# Reading a minibinder's interface with an ArsR family regulator

The surface that this binder covers on its target, a bacterial ArsR family transcriptional regulator, is mostly helical. One helix offers exposed hydrophobic side chains alongside charged ones, with strands on one flank and a glycine-containing loop and aromatic rings on the other. The binder has 84 residues and three helices. All structures and binding outcomes here are computed, and none has been measured.

Target sequence: MTTLDVIGGKWKGVILYHLLDGKKRFNEFRRLYPGMTQFMLTLQLRELERDGIIHREVYKQVPPKVEYSLTDFGKTLEPVIVAMKEWGETYPLNQEEEEGTQPGEI

Starting binder: SSLLAALRRLYDELDRRISELMERHYRRLPEANAEAVSEDLEDLEADEKSDRFIDSLSPEDQEAAYEFSRLVDRRGLVKAAIAQ

Each variant is built on the template, meaning the best design so far, initially the starting binder. Swaps always belong to the binder, as does any residue not marked as the target's.

## Along the target's hydrophobic helix

Which should bind more tightly, A46L+S69E+L77Q or the template? The template, by prediction. Its Ala46 rests against target Phe26, Ser69 lies beside target Met40 and Leu43, and Leu77 covers target Gly8 and Gly9. The variant cannot be placed reliably, so we can only infer that a charge at 69 or a polar group at 77 may suit those surroundings poorly.

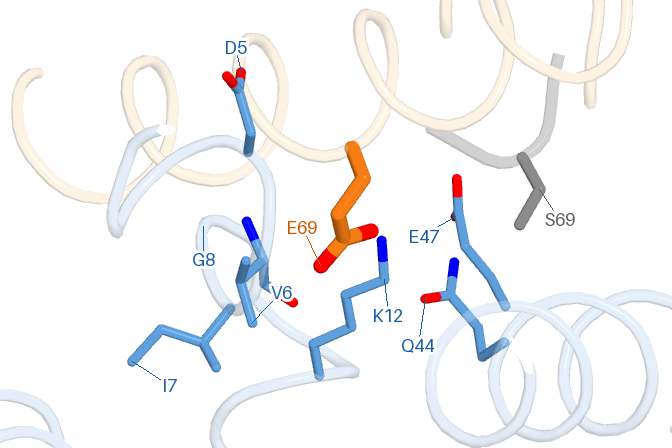
S69E laid onto the earlier pose, with the old side chain gray, the new one orange and target residues, including Lys12, Gln44 and Glu47, blue. Each close-up shows one of several predicted models, with close polar atoms joined by dashes; a bond that most other predictions lack is treated as absent in the text.

Is L29F+R70A a gain or a loss for binding? A predicted loss. Leu29 touches target Phe39, and Arg70 forms a salt bridge with target Glu47. Phenylalanine adds bulk and alanine cannot pair with a charge, but without a trustworthy pose we cannot say which matters.

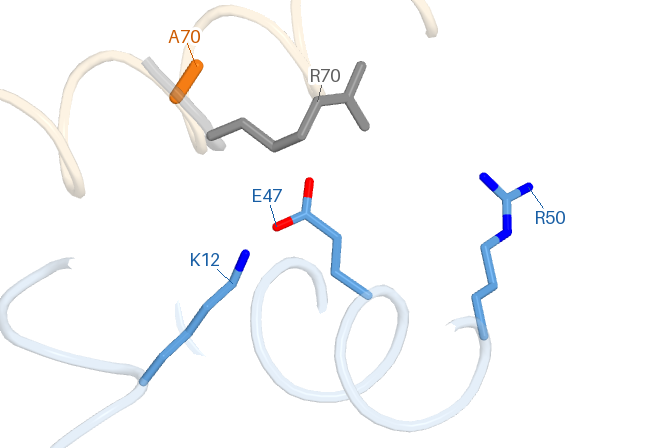
R70A beside target Lys12, Glu47 and Arg50.

Does E42D+S50T+R70D leave binding intact? No, it is expected to impair it, and the pose is uncertain. Glu42 only grazes the target, whereas Ser50 hydrogen-bonds to target Gln38 and sits against target Thr42, where an extra methyl might crowd. Aspartate at 70 could also repel target Glu47.

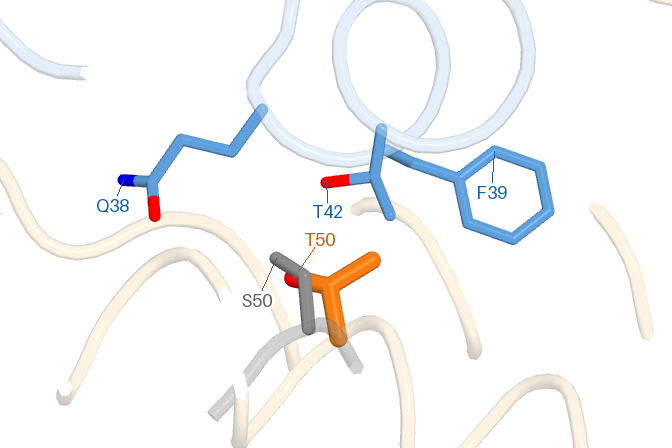
S50T beside target Gln38, Phe39 and Thr42.

Should N33I+A46N+S69V bind worse than the template? No, it is predicted to bind about the same. In a shifted pose, Ile33 still meets target Phe39, Asn46 moves from target Phe26 to Val66, and Val69 touches target Leu43 and Gln44. All three positions lose hydrogen bonds, perhaps offset by new contacts such as Asp73's bond to target Gln44. The template stays.

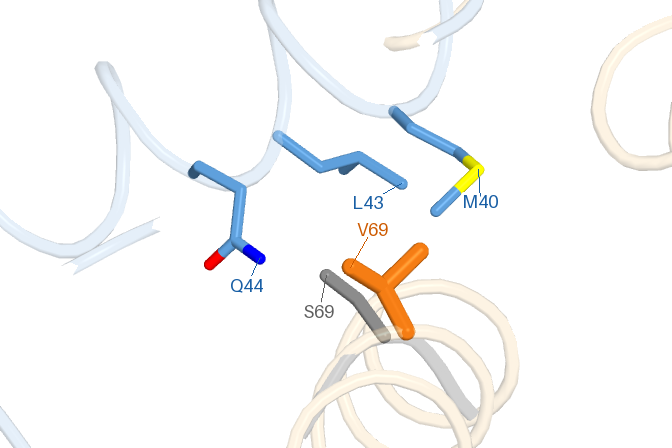
S69V beside target Met40, Leu43 and Gln44.

Set E42R+R70K+A83S against the template: which binds better? The prediction favors the template. Glu42 and Ala83 are at the fringe of the interface, and lysine keeps the charge that Arg70 offers target Glu47. The variant has no dependable pose, and the old contacts do not explain the loss.

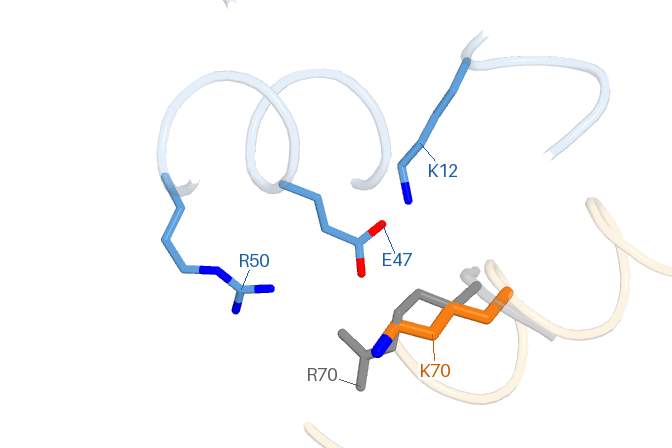
R70K beside target Lys12, Glu47 and Arg50.

Would you call P30E+N33H+D51Y a gain or a loss? A large predicted gain, and it becomes the template. Pro30 has no steady partner, whereas Glu30 hydrogen-bonds to target Thr37 and leans on target Phe39. His33 lies against target Gln38 and Phe39, giving up asparagine's bond to the backbone there. Tyr51 trades a salt bridge with target Arg46 for packing against target Thr42, Arg46 and Arg56, plus a hydrogen bond to target Glu49.

The pose shifts, bringing Tyr26 onto target Phe39 too. Removing a proline may let the first helix settle over that ring, although no swap is tested alone.

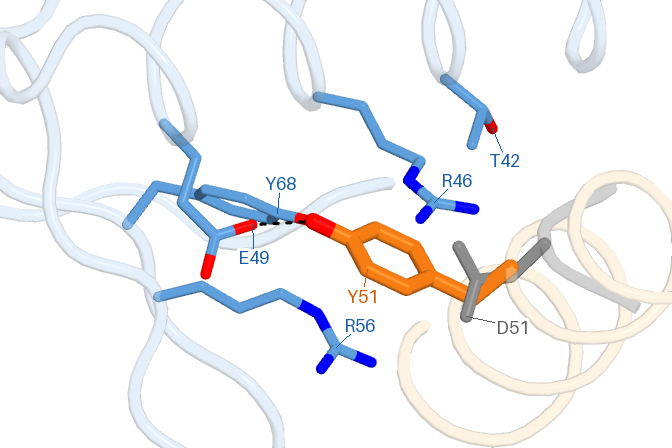
D51Y among target Thr42, Arg46, Glu49, Arg56 and Tyr68.

## The binder's first helix and the target's flanks

Does binding survive Y26F+D47S+A65R unchanged? No, it is modelled as weaker. Phe26 keeps tyrosine's contact with target Phe39 but loses target Leu43. Ser47 replaces a salt bridge to target Arg56 with a hydrogen bond and no longer reaches target Phe26, Val66 or Tyr68. Arg65 brings positive charge near target Arg50, where alanine simply nestles against hydrophobic neighbors. Any of these could contribute.

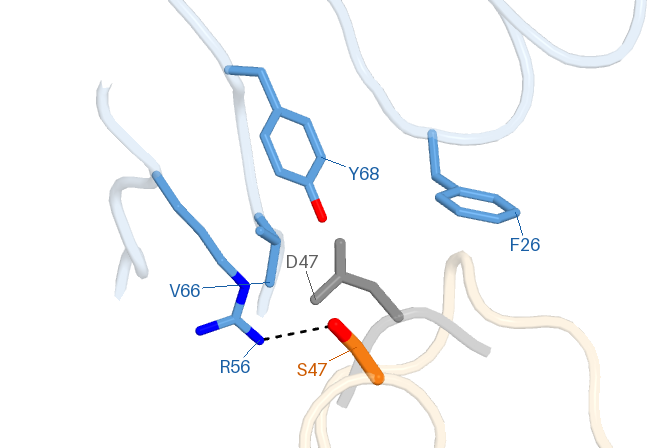
D47S beside target Phe26, Arg56, Val66 and Tyr68.

Do you expect Y26K+K79Q+A80S to bind worse than the template? Yes, far worse by prediction. Lys26 loses the tyrosine's hold on target Phe39 and Leu43, and Ser80 gives up alanine's packing against target Trp87 and Leu93. Position 79 contributes little either way. Stripping nonpolar cover from two separate patches is a plausible cause.

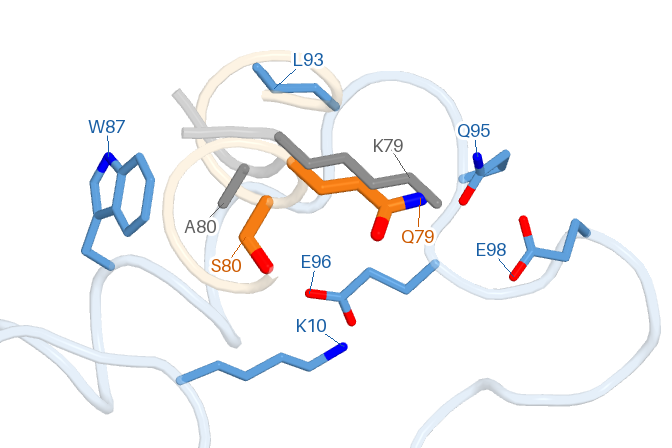
A80S and K79Q near target Lys10, Trp87, Leu93 and Glu98.

Which holds the target more tightly, Y26G+Y66Q+R70M or the template? The template is predicted to. Gly26 has no side chain for target Phe39, and glycine tends to loosen helices. Gln66 keeps target Leu43 but lacks tyrosine's reach across target Arg46 and Glu47, while Met70 cannot form the salt bridge. Lost aromatic packing may again be part of the cost.

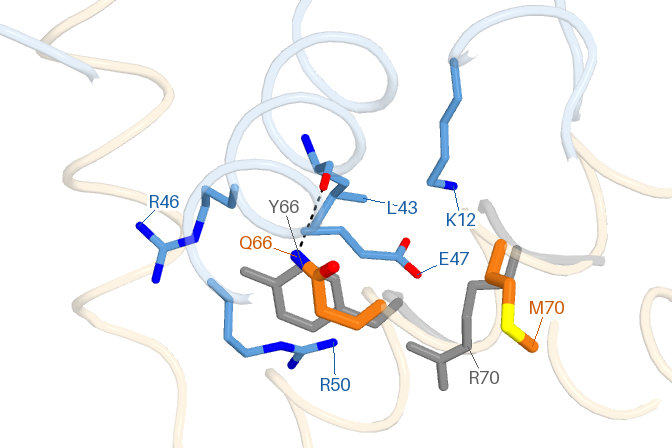
Y66Q and R70M near target Leu43, Arg46, Glu47 and Arg50.

Is L41Y+A80Y a step forward or back? Seemingly neither: predicted binding is similar, and the template stays. Tyr41 bonds to target Arg30 through its backbone, where leucine only brushes past. Tyr80 retains target Trp87 and exchanges target Leu93 for Lys10. These edges appear to have room for rings without rewarding them.

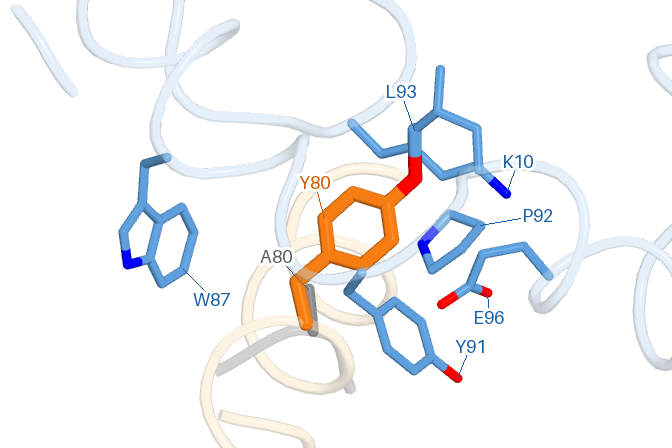
A80Y near target Lys10, Trp87, Tyr91 and Leu93.

## Polar contacts from the binder's second and third helices

Does H33N+Y51S+Y66F leave binding intact? Yes, essentially untouched in the prediction, so the template stands. Asn33 still meets target Phe39, and Phe66 covers the same residues as tyrosine, suggesting that the hydroxyl is dispensable. Ser51 retains only the backbone bond to target Arg46. Since His33 and Tyr51 can both go, Glu30 may account for much of the earlier gain, though that remains an inference.

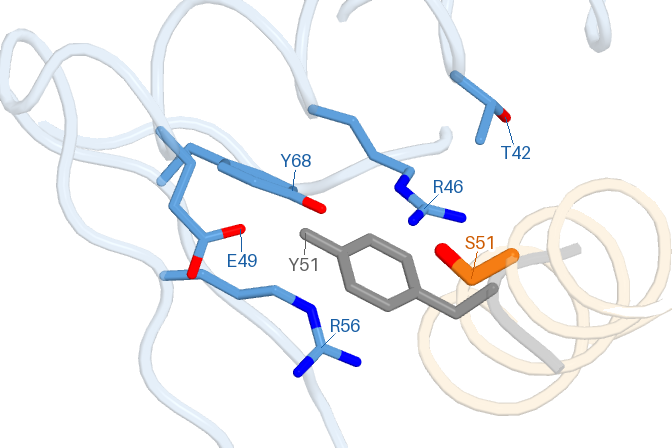
Y51S among target Thr42, Arg46, Glu49 and Arg56.

Should Y51S+D73N fall behind the template? No, its computed binding is about equal, and the template is kept. Ser51 again loses the ring's packing. Asp73 bonds to the backbone of target Lys10, Trp11 and Lys12 and pairs with the last one's charge; Asn73 keeps only target Gly9 and bonds instead to target Gln44. The contacts do not explain why so much rearrangement costs so little.

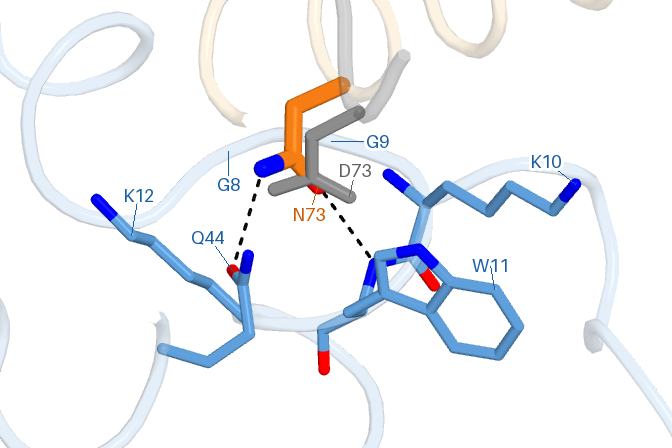
D73N beside target Gly9, Lys10, Trp11, Lys12 and Gln44.

Compare D47Q+S69A with the template: which binds more tightly? The variant is predicted to, and both swaps enter the template. Gln47 stays against target Phe26 and Val66, with a hydrogen bond replacing the salt bridge to target Arg56. Ala69 keeps serine's contacts with target Met40, Leu43 and Gln44. As the pose shifts, Leu41 engages target Asn27 and Arg30, and Tyr51 bonds to target Tyr68.

A neutral amide may be easier to bury than a carboxylate, and alanine suits both a helix and nonpolar neighbors. We cannot divide the credit.

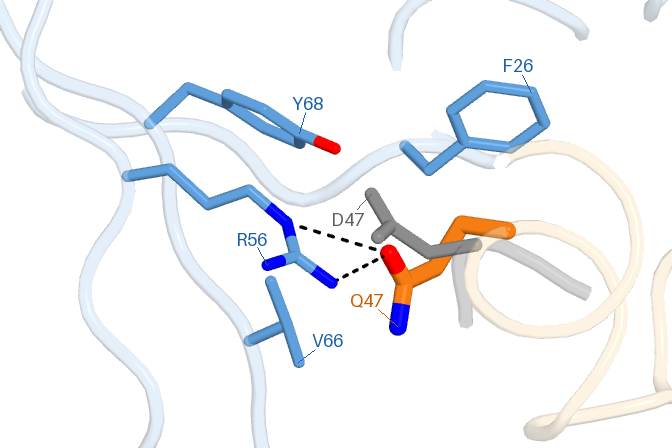
D47Q beside target Phe26, Arg56, Val66 and Tyr68.

## The binder's connecting loop

Is L4F+E42M+L44H a gain or a loss? A wash, by prediction, and it is not carried forward. Position 4 has no steady target contact. Met42 gives up a salt bridge to target Arg31, while His44 keeps leucine's contact with target Pro63 and adds a bond to the backbone of target Pro64. These changes may cancel.

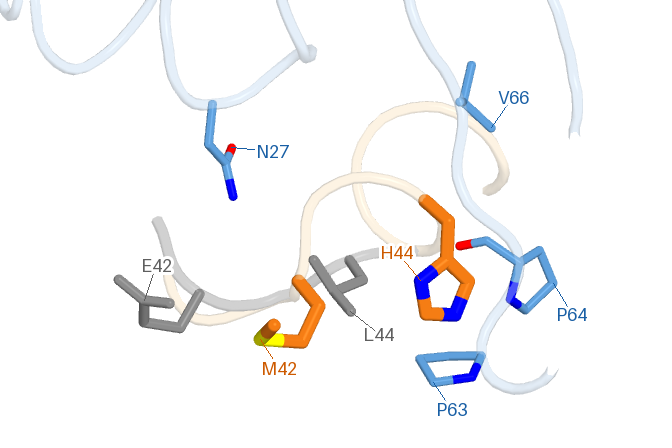
L44H and E42M near target Asn27, Pro63, Pro64 and Val66, with the old binder laid onto the new pose.

Does S1W+D40Y preserve binding? No, predicted binding falls sharply. Neither new ring finds a steady partner, and of the old residues only Asp40 even skims the target. The pose shifts, and the loop loses backbone bonds to target Asn27, Arg30 and Gln38. Perhaps Asp40 helps shape the loop; direct contacts do not account for the drop.

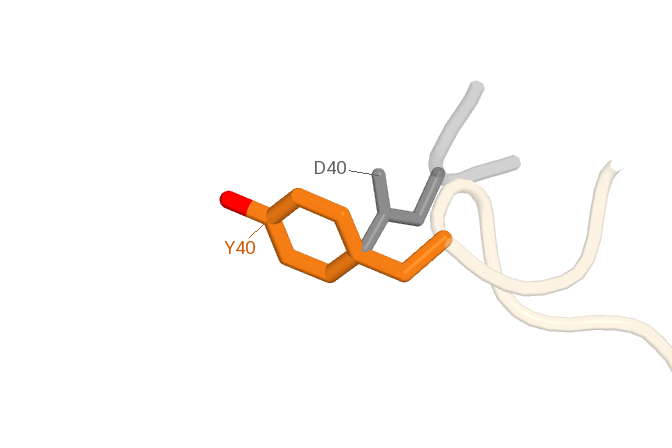
D40Y, with the old binder laid onto the new pose and no target residue near enough to draw.

## Along the binder's third helix

Would R70N+A83I bind worse than the template? No, about the same by prediction, so nothing is replaced. Asn70 exchanges the salt bridge for hydrogen bonds to target Lys12 and Glu47 and removes a positive charge near target Arg50. Ile83 loses alanine's contact with target Tyr91. A neutral polar residue apparently can serve at 70.

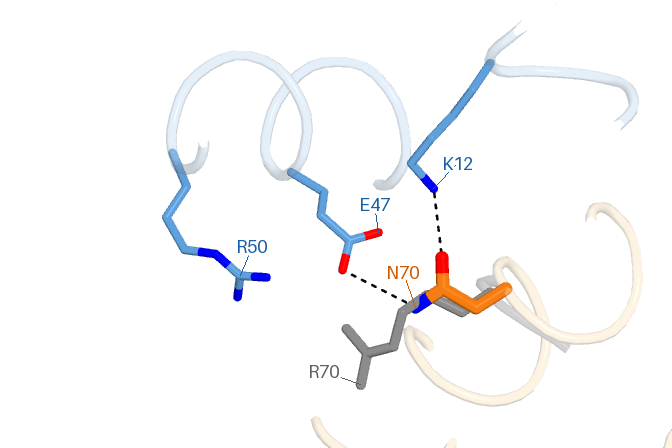
R70N beside target Lys12, Glu47 and Arg50.

Which is the tighter binder, L41S+Y66R+D73E or the template? The template, by a wide predicted margin. Ser41 bonds to target Asn27 but loses leucine's packing against target Arg30 and Arg31. Arg66 abandons the tyrosine's contacts and approaches target Arg50, a like charge. Glu73 loses aspartate's bonds to the target backbone. Asn73 lost those without evident cost, which casts suspicion on Arg66 without isolating it.

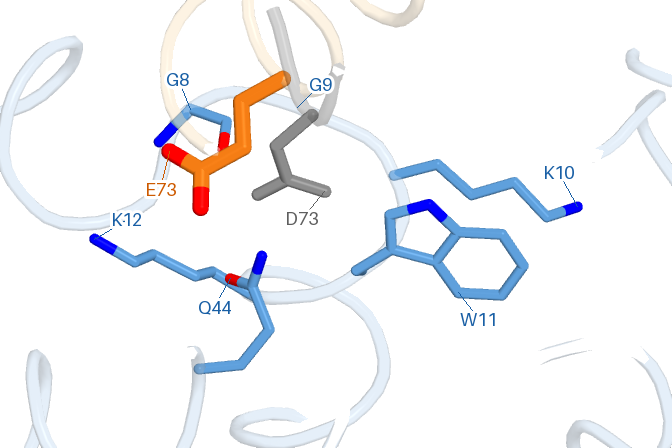
D73E beside target Gly8, Gly9, Lys10, Trp11 and Lys12.

Is D55A+R70E+V72R a gain or a loss, in your view? A large loss, as computed. Ala55 and Glu70 forfeit salt bridges to target Arg46 and Glu47, respectively. Val72 sits against target Met40, which Arg72 hardly reaches, and Ala69 comes away from target Leu43 and Gln44. Losing charge pairs and hydrophobic contact together probably unsettles the fit.

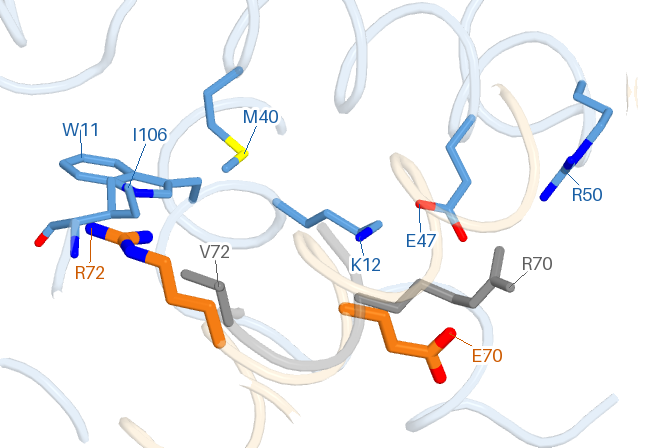
V72R and R70E near target Trp11, Met40, Glu47 and Arg50.

## What the target's surface asks for

The best design overall carries P30E+N33H+D47Q+D51Y+S69A and is predicted to bind far better than the start.

Final binder: SSLLAALRRLYDELDRRISELMERHYRRLEEAHAEAVSEDLEDLEAQEKSYRFIDSLSPEDQEAAYEFARLVDRRGLVKAAIAQ

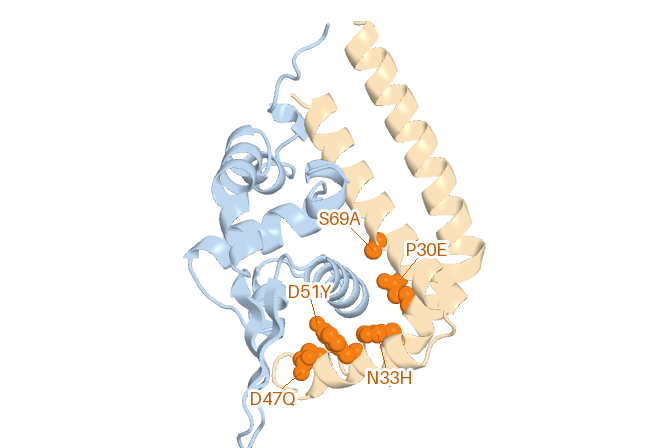
The final complex, with the target pale blue, the binder pale orange and the side chains that differ from the start as orange spheres.

The predictions favor nonpolar cover over target Phe39, Met40 and Leu43, supplied by binder Tyr26, Leu29, Phe53, Ile54, Ala65, Phe68, Ala69 and Val72, with an aromatic ring at 66. They favor glutamate over proline at 30 and glutamine at 47, against the target's strands, though each arrives with other swaps. At the edges, the preferred design pairs Asp55 with target Arg46, brings its loop backbone within bonding reach of the target, and offers nonpolar side chains at 77, 80 and 81 to target Trp87 and Tyr91.

Some positions look flexible: tyrosine or serine at 51, arginine or asparagine at 70, and aspartate or asparagine at 73. Because the swaps come in groups, the warnings are inferences. The predictions disfavor removing the ring at 26, putting arginine at 65 or 66 near target Arg50, placing an acid at 70 opposite target Glu47, adding charge at 69 or 72, and disturbing the loop around Asp40.